# Mutating a nanobody against a HicB family antitoxin

The target is a type II toxin-antitoxin system HicB family antitoxin from Schaedlerella arabinosiphila.

Target sequence: MDAKYEVVIWWSKEDDCYLAEVPELPGCIADGESLPEVAAAIEEEIKLWIDVNKKRGIVIPEPKGRLMYA

Starting nanobody, numbered sequentially along the chain: QVQLVESGGGLVQAGGSLRLSCAASGSISNINSMGWYRQAPGKQRELVAAILGGGDTYYADSVKGRFTISRDNAKNTVYLQMNSLKPGDTAVYYCNLKLRTGYRTLKYWGQGTQVTVSS

Computed backbone of the complex, before any changes:
Amino acid sequence: MDAKYEVVIWWSKEDDCYLAEVPELPGCIADGESLPEVAAAIEEEIKLWIDVNKKRGIVIPEPKGRLMYA
Amino acid sequence: QVQLVESGGGLVQAGGSLRLSCAASGSISNINSMGWYRQAPGKQRELVAAILGGGDTYYADSVKGRFTISRDNAKNTVYLQMNSLKPGDTAVYYCNLKLRTGYRTLKYWGQGTQVTVSS
Repeated sequence: MDAKYEVVIWWSKEDDCYLAEVPELPGCIADGESLPEVAAAIEEEIKLWIDVNKKRGIVIPEPKGRLMYA
Repeated sequence: QVQLVESGGGLVQAGGSLRLSCAASGSISNINSMGWYRQAPGKQRELVAAILGGGDTYYADSVKGRFTISRDNAKNTVYLQMNSLKPGDTAVYYCNLKLRTGYRTLKYWGQGTQVTVSS
């Protein structure tokens, strides 16, 4: 599965870790202690999100490239 | 403290079956997922199958139709039934438990159990 969604990664002081989210896939989130770790984690979460939502009959959004988000 | 104990690995001929078990003990709440990863020599660890907290199951494409994951909620035990095994399934299989605490995911791993499929 070549999922090419925008991923937003930031350091969270509150959680003392990196957090990641996929804006186009609501609820698709991950955390990690380092950038490589969180990047691998969110990639796995995307696969799970897509598989579960397809089984539930939910239309999977098409990736739109870079999102204009403030 | 959470502990995971795997069992059921071994040597089997191609076409055969094995059933892996993983029992979780300790303080377990807010299960995000329980499942199995595998790692063959020289390769990265990969997710094989998982049961999510809501009951949905996931299978890697390479094992769909051959492997079945199930869970006994009363015992916090997950099982992986592996049928129609192929030499490419040879790996160390690791049980994994992910617990959600806020936005963090606490990850626990078993010691690994060797599965060897001979041709």

Every structure and binding outcome here is a prediction, with no measurement behind it.

## 1. Arg104 to Trp

In the nanobody's CDR3, Arg104 forms salt bridges with target Asp31 and Glu33, hydrogen-bonds to the Asp15 backbone and lies against Cys17. Set against the running best, for now the starting design, the Trp mutant is at a large disadvantage in predicted binding. It has no reliable pose; perhaps the rigid indole cannot fit where the flexible arginine does.

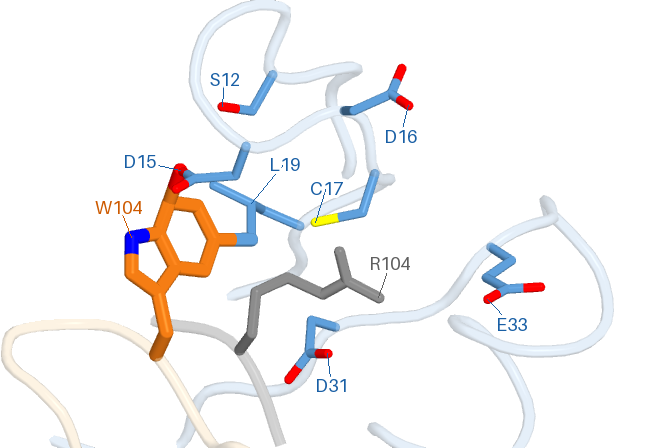
Arg104 to Trp near target Asp15, Asp31 and Glu33, with the old side chain gray, the new one orange and target residues blue. Only one of the repeated predictions is pictured each time, with dashes for its possible hydrogen bonds; the discussion ignores those that don't recur across predictions.

## 2. Asp56 to Trp

Asp56, in CDR2, rests on target Val52 and pairs with target Arg56. Given Trp here, the model expects essentially unaltered binding. The ring lies against the target's helical Val52, Lys55 and Arg56, so added packing may offset the lost salt bridge. Asp stays.

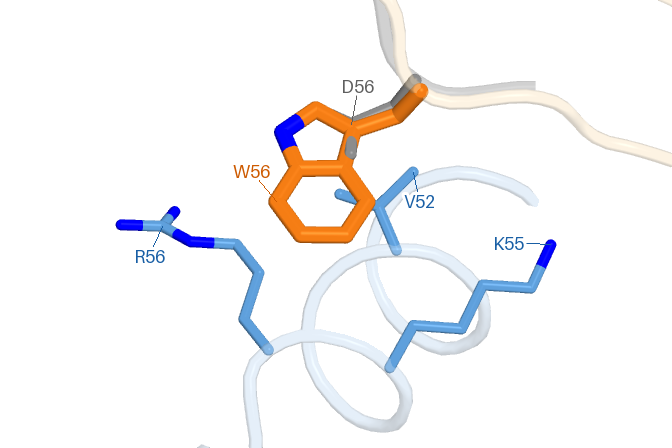
Asp56 to Trp beside target Val52, Lys55 and Arg56.

## 3. Tyr58 to Phe, Arg100 to Pro, Thr105 to Val

Tyr58 in CDR2 sits on target Leu48 and Asp51. In CDR3, Arg100 touches target Ile29, and Thr105 hydrogen-bonds to target Asp31. Mutating all three gives a looser predicted binder than the running best. No dependable pose emerges. Two hydroxyls disappear and proline constrains the loop, but these effects cannot be separated.

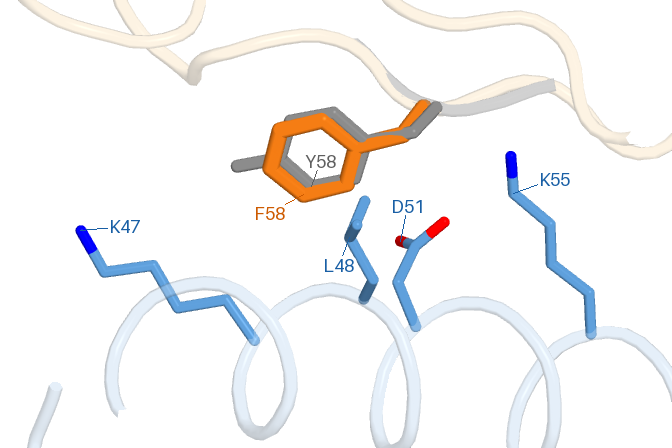
Tyr58 to Phe near target Leu48 and Asp51.

## 4. Arg104 to Ile

Ile replaces the arginine that pairs with target Asp31 and Glu33. In predicted binding, mutant and running best roughly tie, and Arg stays. Ile packs against target Asp15 and Asp31 without salt bridges, suggesting that tryptophan's problem is bulk or shape more than lost charge.

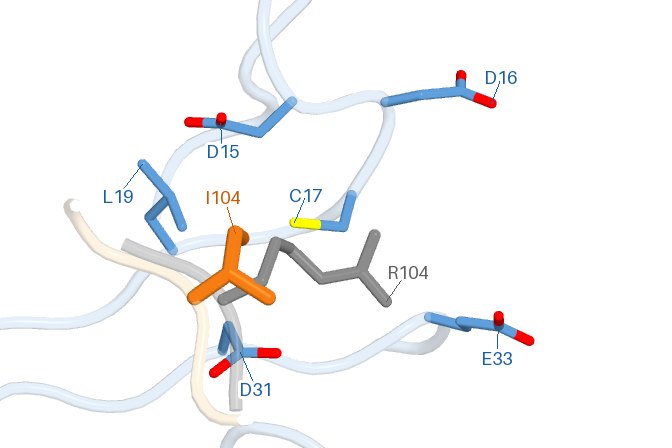
Arg104 to Ile near target Asp15, Asp31 and Glu33.

## 5. Thr57 to Asp

Thr57, in CDR2, makes a backbone hydrogen bond to target Lys55. With Asp, binding is expected to improve, and this becomes the running best. The backbone bond survives, the carboxylate pairs with Lys55, and nanobody Arg100 gains a salt bridge to target Asp31. Better charge matching is the likely benefit.

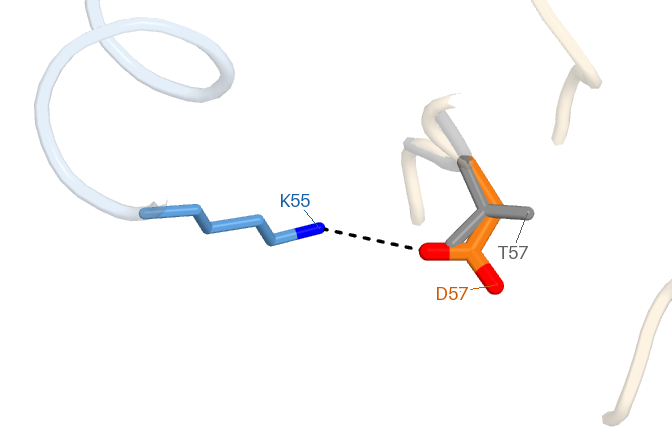
Thr57 to Asp beside target Lys55.

## 6. Thr105 to Gly

Thr105 holds target Asp31, a strand residue, through both backbone and side chain. The Gly mutant is predicted to bind more loosely than the running best. Only the backbone bond remains, and neighbouring Arg104 loses its salt bridge to Asp31. A side chain here probably helps steady CDR3.

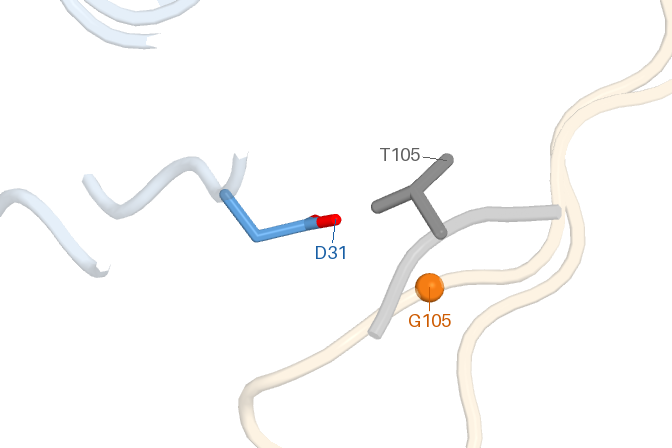
Thr105 to Gly beside target Asp31.

## 7. Tyr58 to Gly

This removes the ring covering target Leu48 and Asp51. The predicted advantage goes to the running best by a wide margin. The mutant cannot be placed with confidence, plausibly because glycine both strips away packing surface and loosens the backbone.

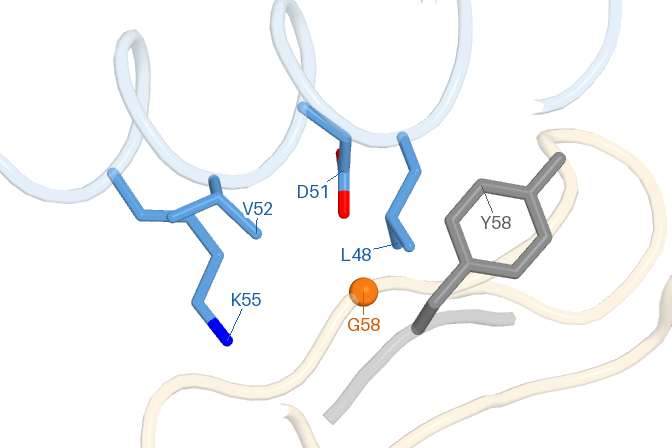
Tyr58 to Gly near target Leu48 and Asp51.

## 8. Leu52 to Gln

Leu52, in CDR2, only grazes target Leu48 and Val52. With Gln, the model expects diminished binding. Contact remains marginal, while nanobody Arg100 loses its salt bridge to target Asp31. A polar amide may suit these hydrophobic neighbours poorly.

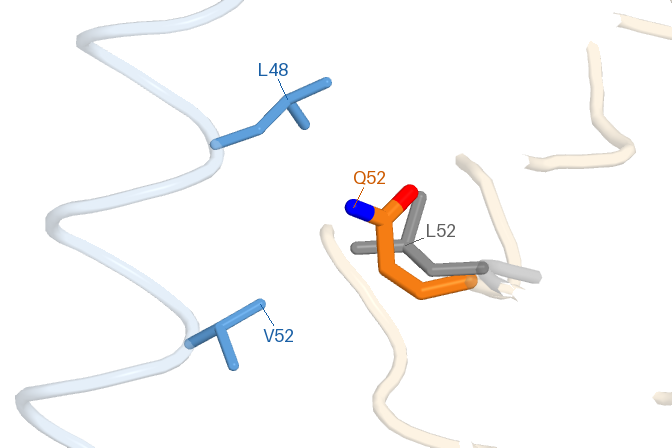
Leu52 to Gln near target Leu48 and Val52.

## 9. Ile28 to Leu, Asn32 to Lys, Asp57 to Thr

In CDR1, Ile28 has no consistent target contact and Asn32 brushes target Glu45; Asp57 pairs with target Lys55. The triple mutant is modelled as binding about as tightly as the running best, and is not kept. Leu28 stays clear of the target, while Lys32 pairs with Glu45 and framework Lys64 with target Asp51. The salt bridges from position 57 to Lys55, and from nanobody Arg100 and Arg104 to target Asp31, vanish. Gains and losses may cancel.

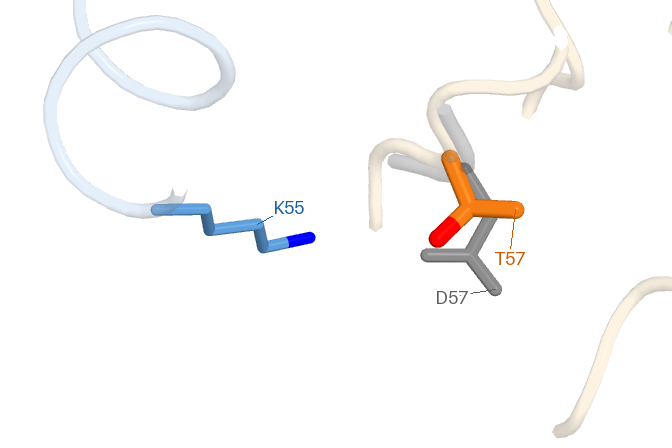
Asp57 to Thr beside target Lys55.

## 10. Asp56 to Asn

Asn keeps the shape but drops the charge that pairs Asp56 with target Arg56. Predicted binding favors the running best. Asn still touches target Val52, but that salt bridge goes, as does the one between nanobody Asp57 and target Lys55. Unlike Trp, it apparently offers no extra packing in return.

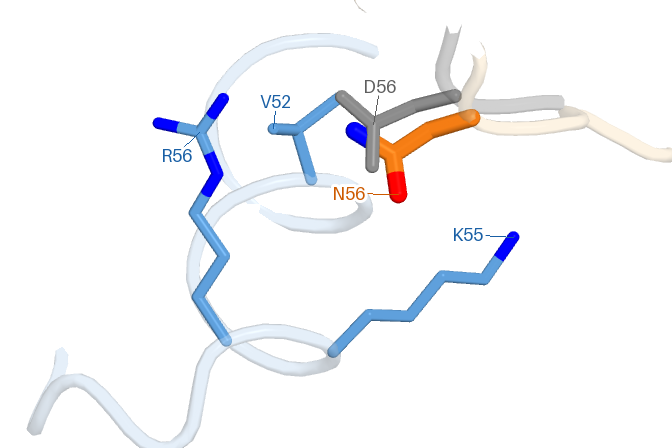
Asp56 to Asn beside target Val52, Lys55 and Arg56.

## 11. Gly54 to Thr

Gly54, in CDR2, is just within reach of target Arg56. Given Thr, expected binding is about unchanged, and Gly stays. Thr is equally peripheral, which probably explains the tolerance, although nanobody Lys64 gains a salt bridge to target Asp51.

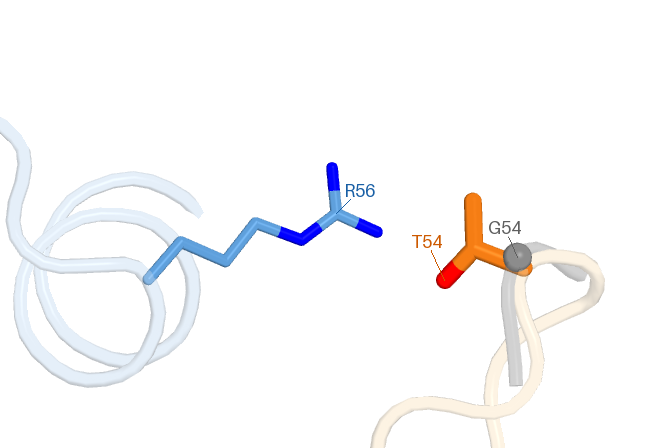
Gly54 to Thr near target Arg56.

## 12. Tyr58 to Ala

A methyl replaces the ring lying on target Leu48 and Asp51. The result is a far looser predicted binder than the running best. Ala scarcely reaches them. Nanobody Leu52 settles on target Val52, but framework Leu47 leaves target Glu44 and the Arg100 salt bridge is lost. Since Ala does not share glycine's flexibility, the missing ring is the likelier cause in both mutants.

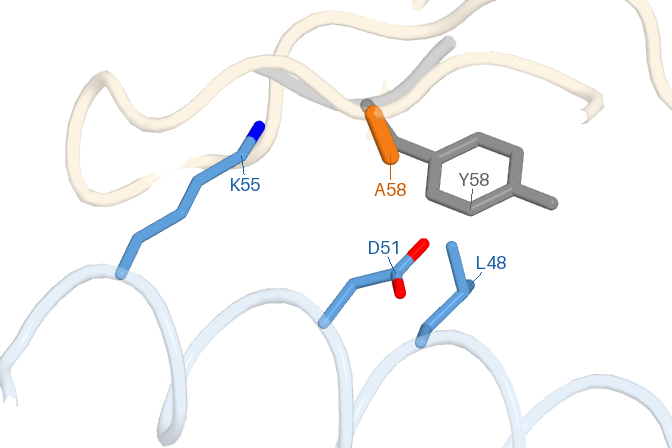
Tyr58 to Ala near target Leu48, Asp51 and Lys55.

## 13. Leu52 to Phe

Phe enlarges the side chain that skims target Leu48 and Val52. The running best has the advantage in predicted binding. Phe does pack on both, but nanobody Leu47 loses contact with target Glu44, and nanobody Arg100 and Lys107 lose salt bridges to target Asp31 and Glu37. The ring may nudge the whole nanobody out of position.

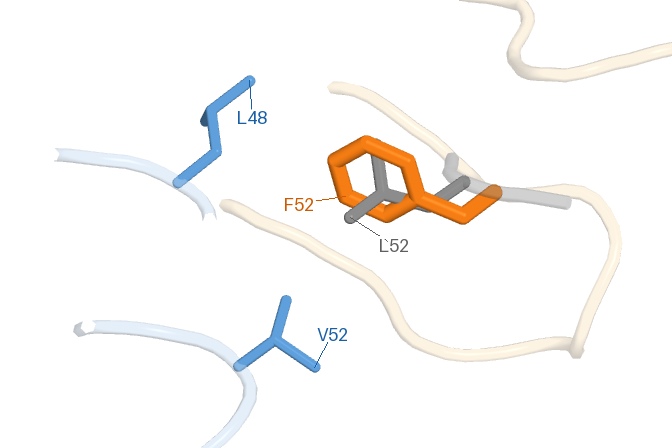
Leu52 to Phe near target Leu48 and Val52.

## 14. Leu52 to Val

Val shortens the same side chain, at the edge of target Leu48 and Val52. The model expects diminished binding. The new valine packs on target Val52, yet the Arg100 salt bridge disappears again. Local contacts do not explain the result; leucine's shape may simply seat CDR2 best.

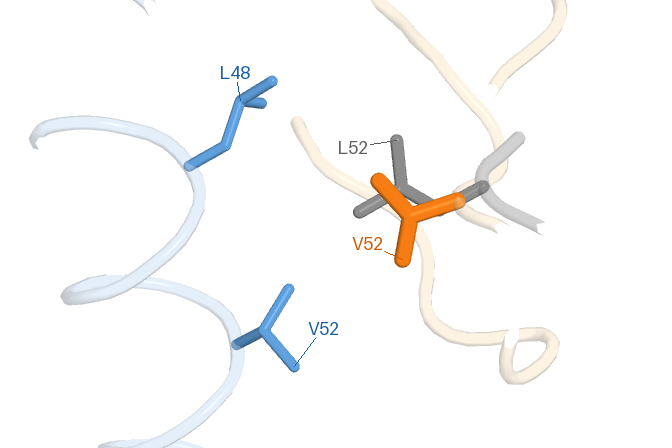
Leu52 to Val near target Leu48 and Val52.

## 15. Asn32 to Leu, Tyr58 to Leu, Arg104 to Ser

Asn32 lies near target Glu45, Tyr58 covers target Leu48 and Asp51, and Arg104 pairs with target Asp31 and Glu33. Together the mutations give a much looser predicted binder than the running best, with no trustworthy pose. Losing the Tyr58 ring is a reasonable suspect, but nothing isolates it here.

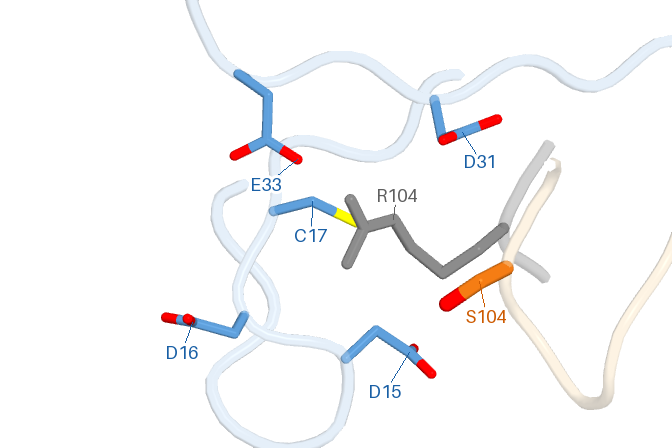
Arg104 to Ser near target Asp15, Asp31 and Glu33, with the mutant laid onto the earlier design's pose.

## 16. Tyr103 to Arg

Tyr103, in CDR3, rests against target Asp15 and Leu19. Predicted binding favors the Arg mutant, which becomes the running best. Arg keeps that packing and adds salt bridges to Glu14 and Asp15 in an acidic target loop, while nanobody Arg104 also packs on Asp15. Its long stem and charged tip seem to suit this mixed surface. The Arg100 salt bridge is lost here too, so it appears dispensable.

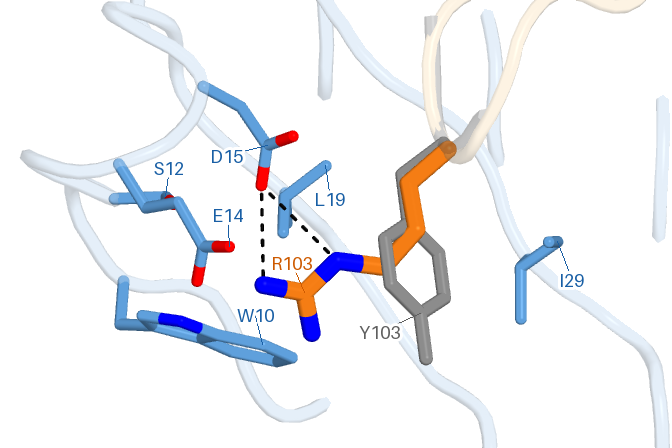
Tyr103 to Arg near target Glu14, Asp15 and Leu19.

## 17. Asn32 to Asp, Gly54 to Ser, Thr105 to Arg

Asn32 and Gly54 lightly touch target Glu45 and Arg56, respectively, while Thr105 hydrogen-bonds to target Asp31. With all three mutations, the model expects improved binding, and they are carried forward. Arg105 keeps the backbone bond to Asp31, hydrogen-bonds to the target's Ile29 backbone, and packs and pairs with Glu45. Nanobody Arg104 gains packing on Asp31. Ser54 remains peripheral, and Asp32 puts like charge near Glu45. The Arg105 contacts are suggestive, but credit belongs to the set.

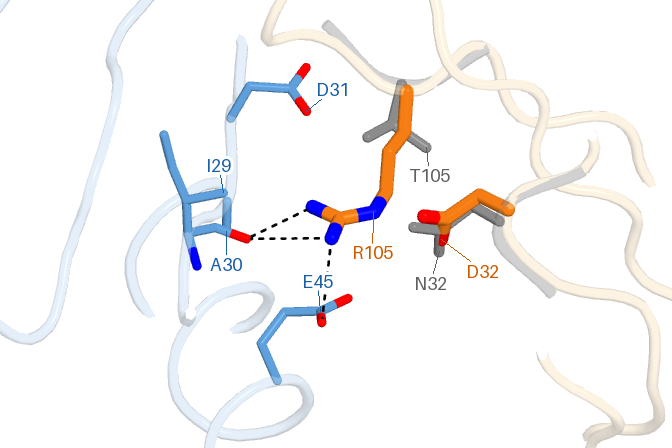
Thr105 to Arg and Asn32 to Asp near target Ile29, Asp31 and Glu45.

## 18. Asp57 to Thr

Asp57 holds target Lys55 by a backbone hydrogen bond and a salt bridge. The Thr mutant is predicted to bind about as tightly as the running best, so Asp stays. Only the backbone bond remains; the salt bridge may matter less now that CDR3 makes additional contacts.

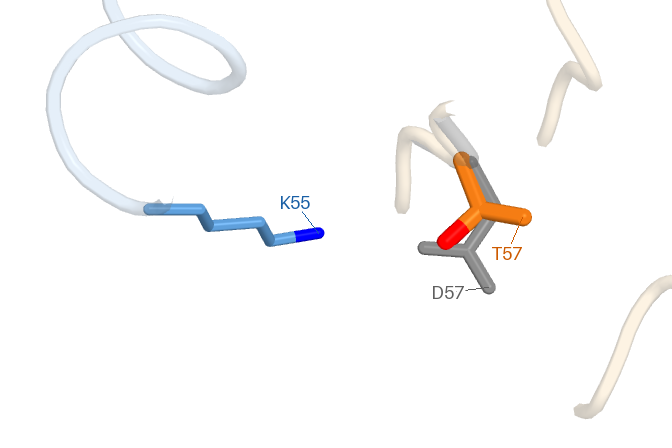
Asp57 to Thr beside target Lys55.

## What this target wants

The overall best is mutant 17, carrying Asn32 to Asp, Gly54 to Ser, Thr57 to Asp, Tyr103 to Arg and Thr105 to Arg. It is predicted to bind far better than the start, with moderate confidence in the modelled interface.

Final sequence: QVQLVESGGGLVQAGGSLRLSCAASGSISNIDSMGWYRQAPGKQRELVAAILGSGDDYYADSVKGRFTISRDNAKNTVYLQMNSLKPGDTAVYYCNLKLRTGRRRLKYWGQGTQVTVSS

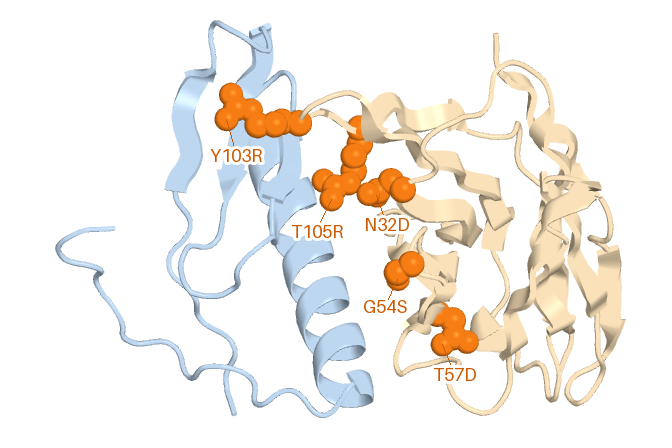
The final complex, with the target pale blue, the nanobody pale orange and side chains that differ from the start as orange spheres.

The predictions favor a basic CDR3 facing the target's Glu14, Asp15, Asp31, Glu33 and Glu45. Arg helps at nanobody position 103, belongs to an improved combination at 105, and can give way to Ile at 104. In CDR2, they favor Tyr58 over target Leu48 and Asp51, Leu at 52, and acids at 56 and 57 facing target Arg56 and Lys55, although Trp can serve at 56 and the charge at 57 is ultimately optional. Nanobody Tyr37, Leu47 and Lys98 surround target Glu44, and Lys64 pairs with target Asp51, but none of these is mutated here.

The predictions argue against small residues at nanobody position 58, Trp at 104, Gly at 105, Asn at 56, and Gln, Phe or Val at 52.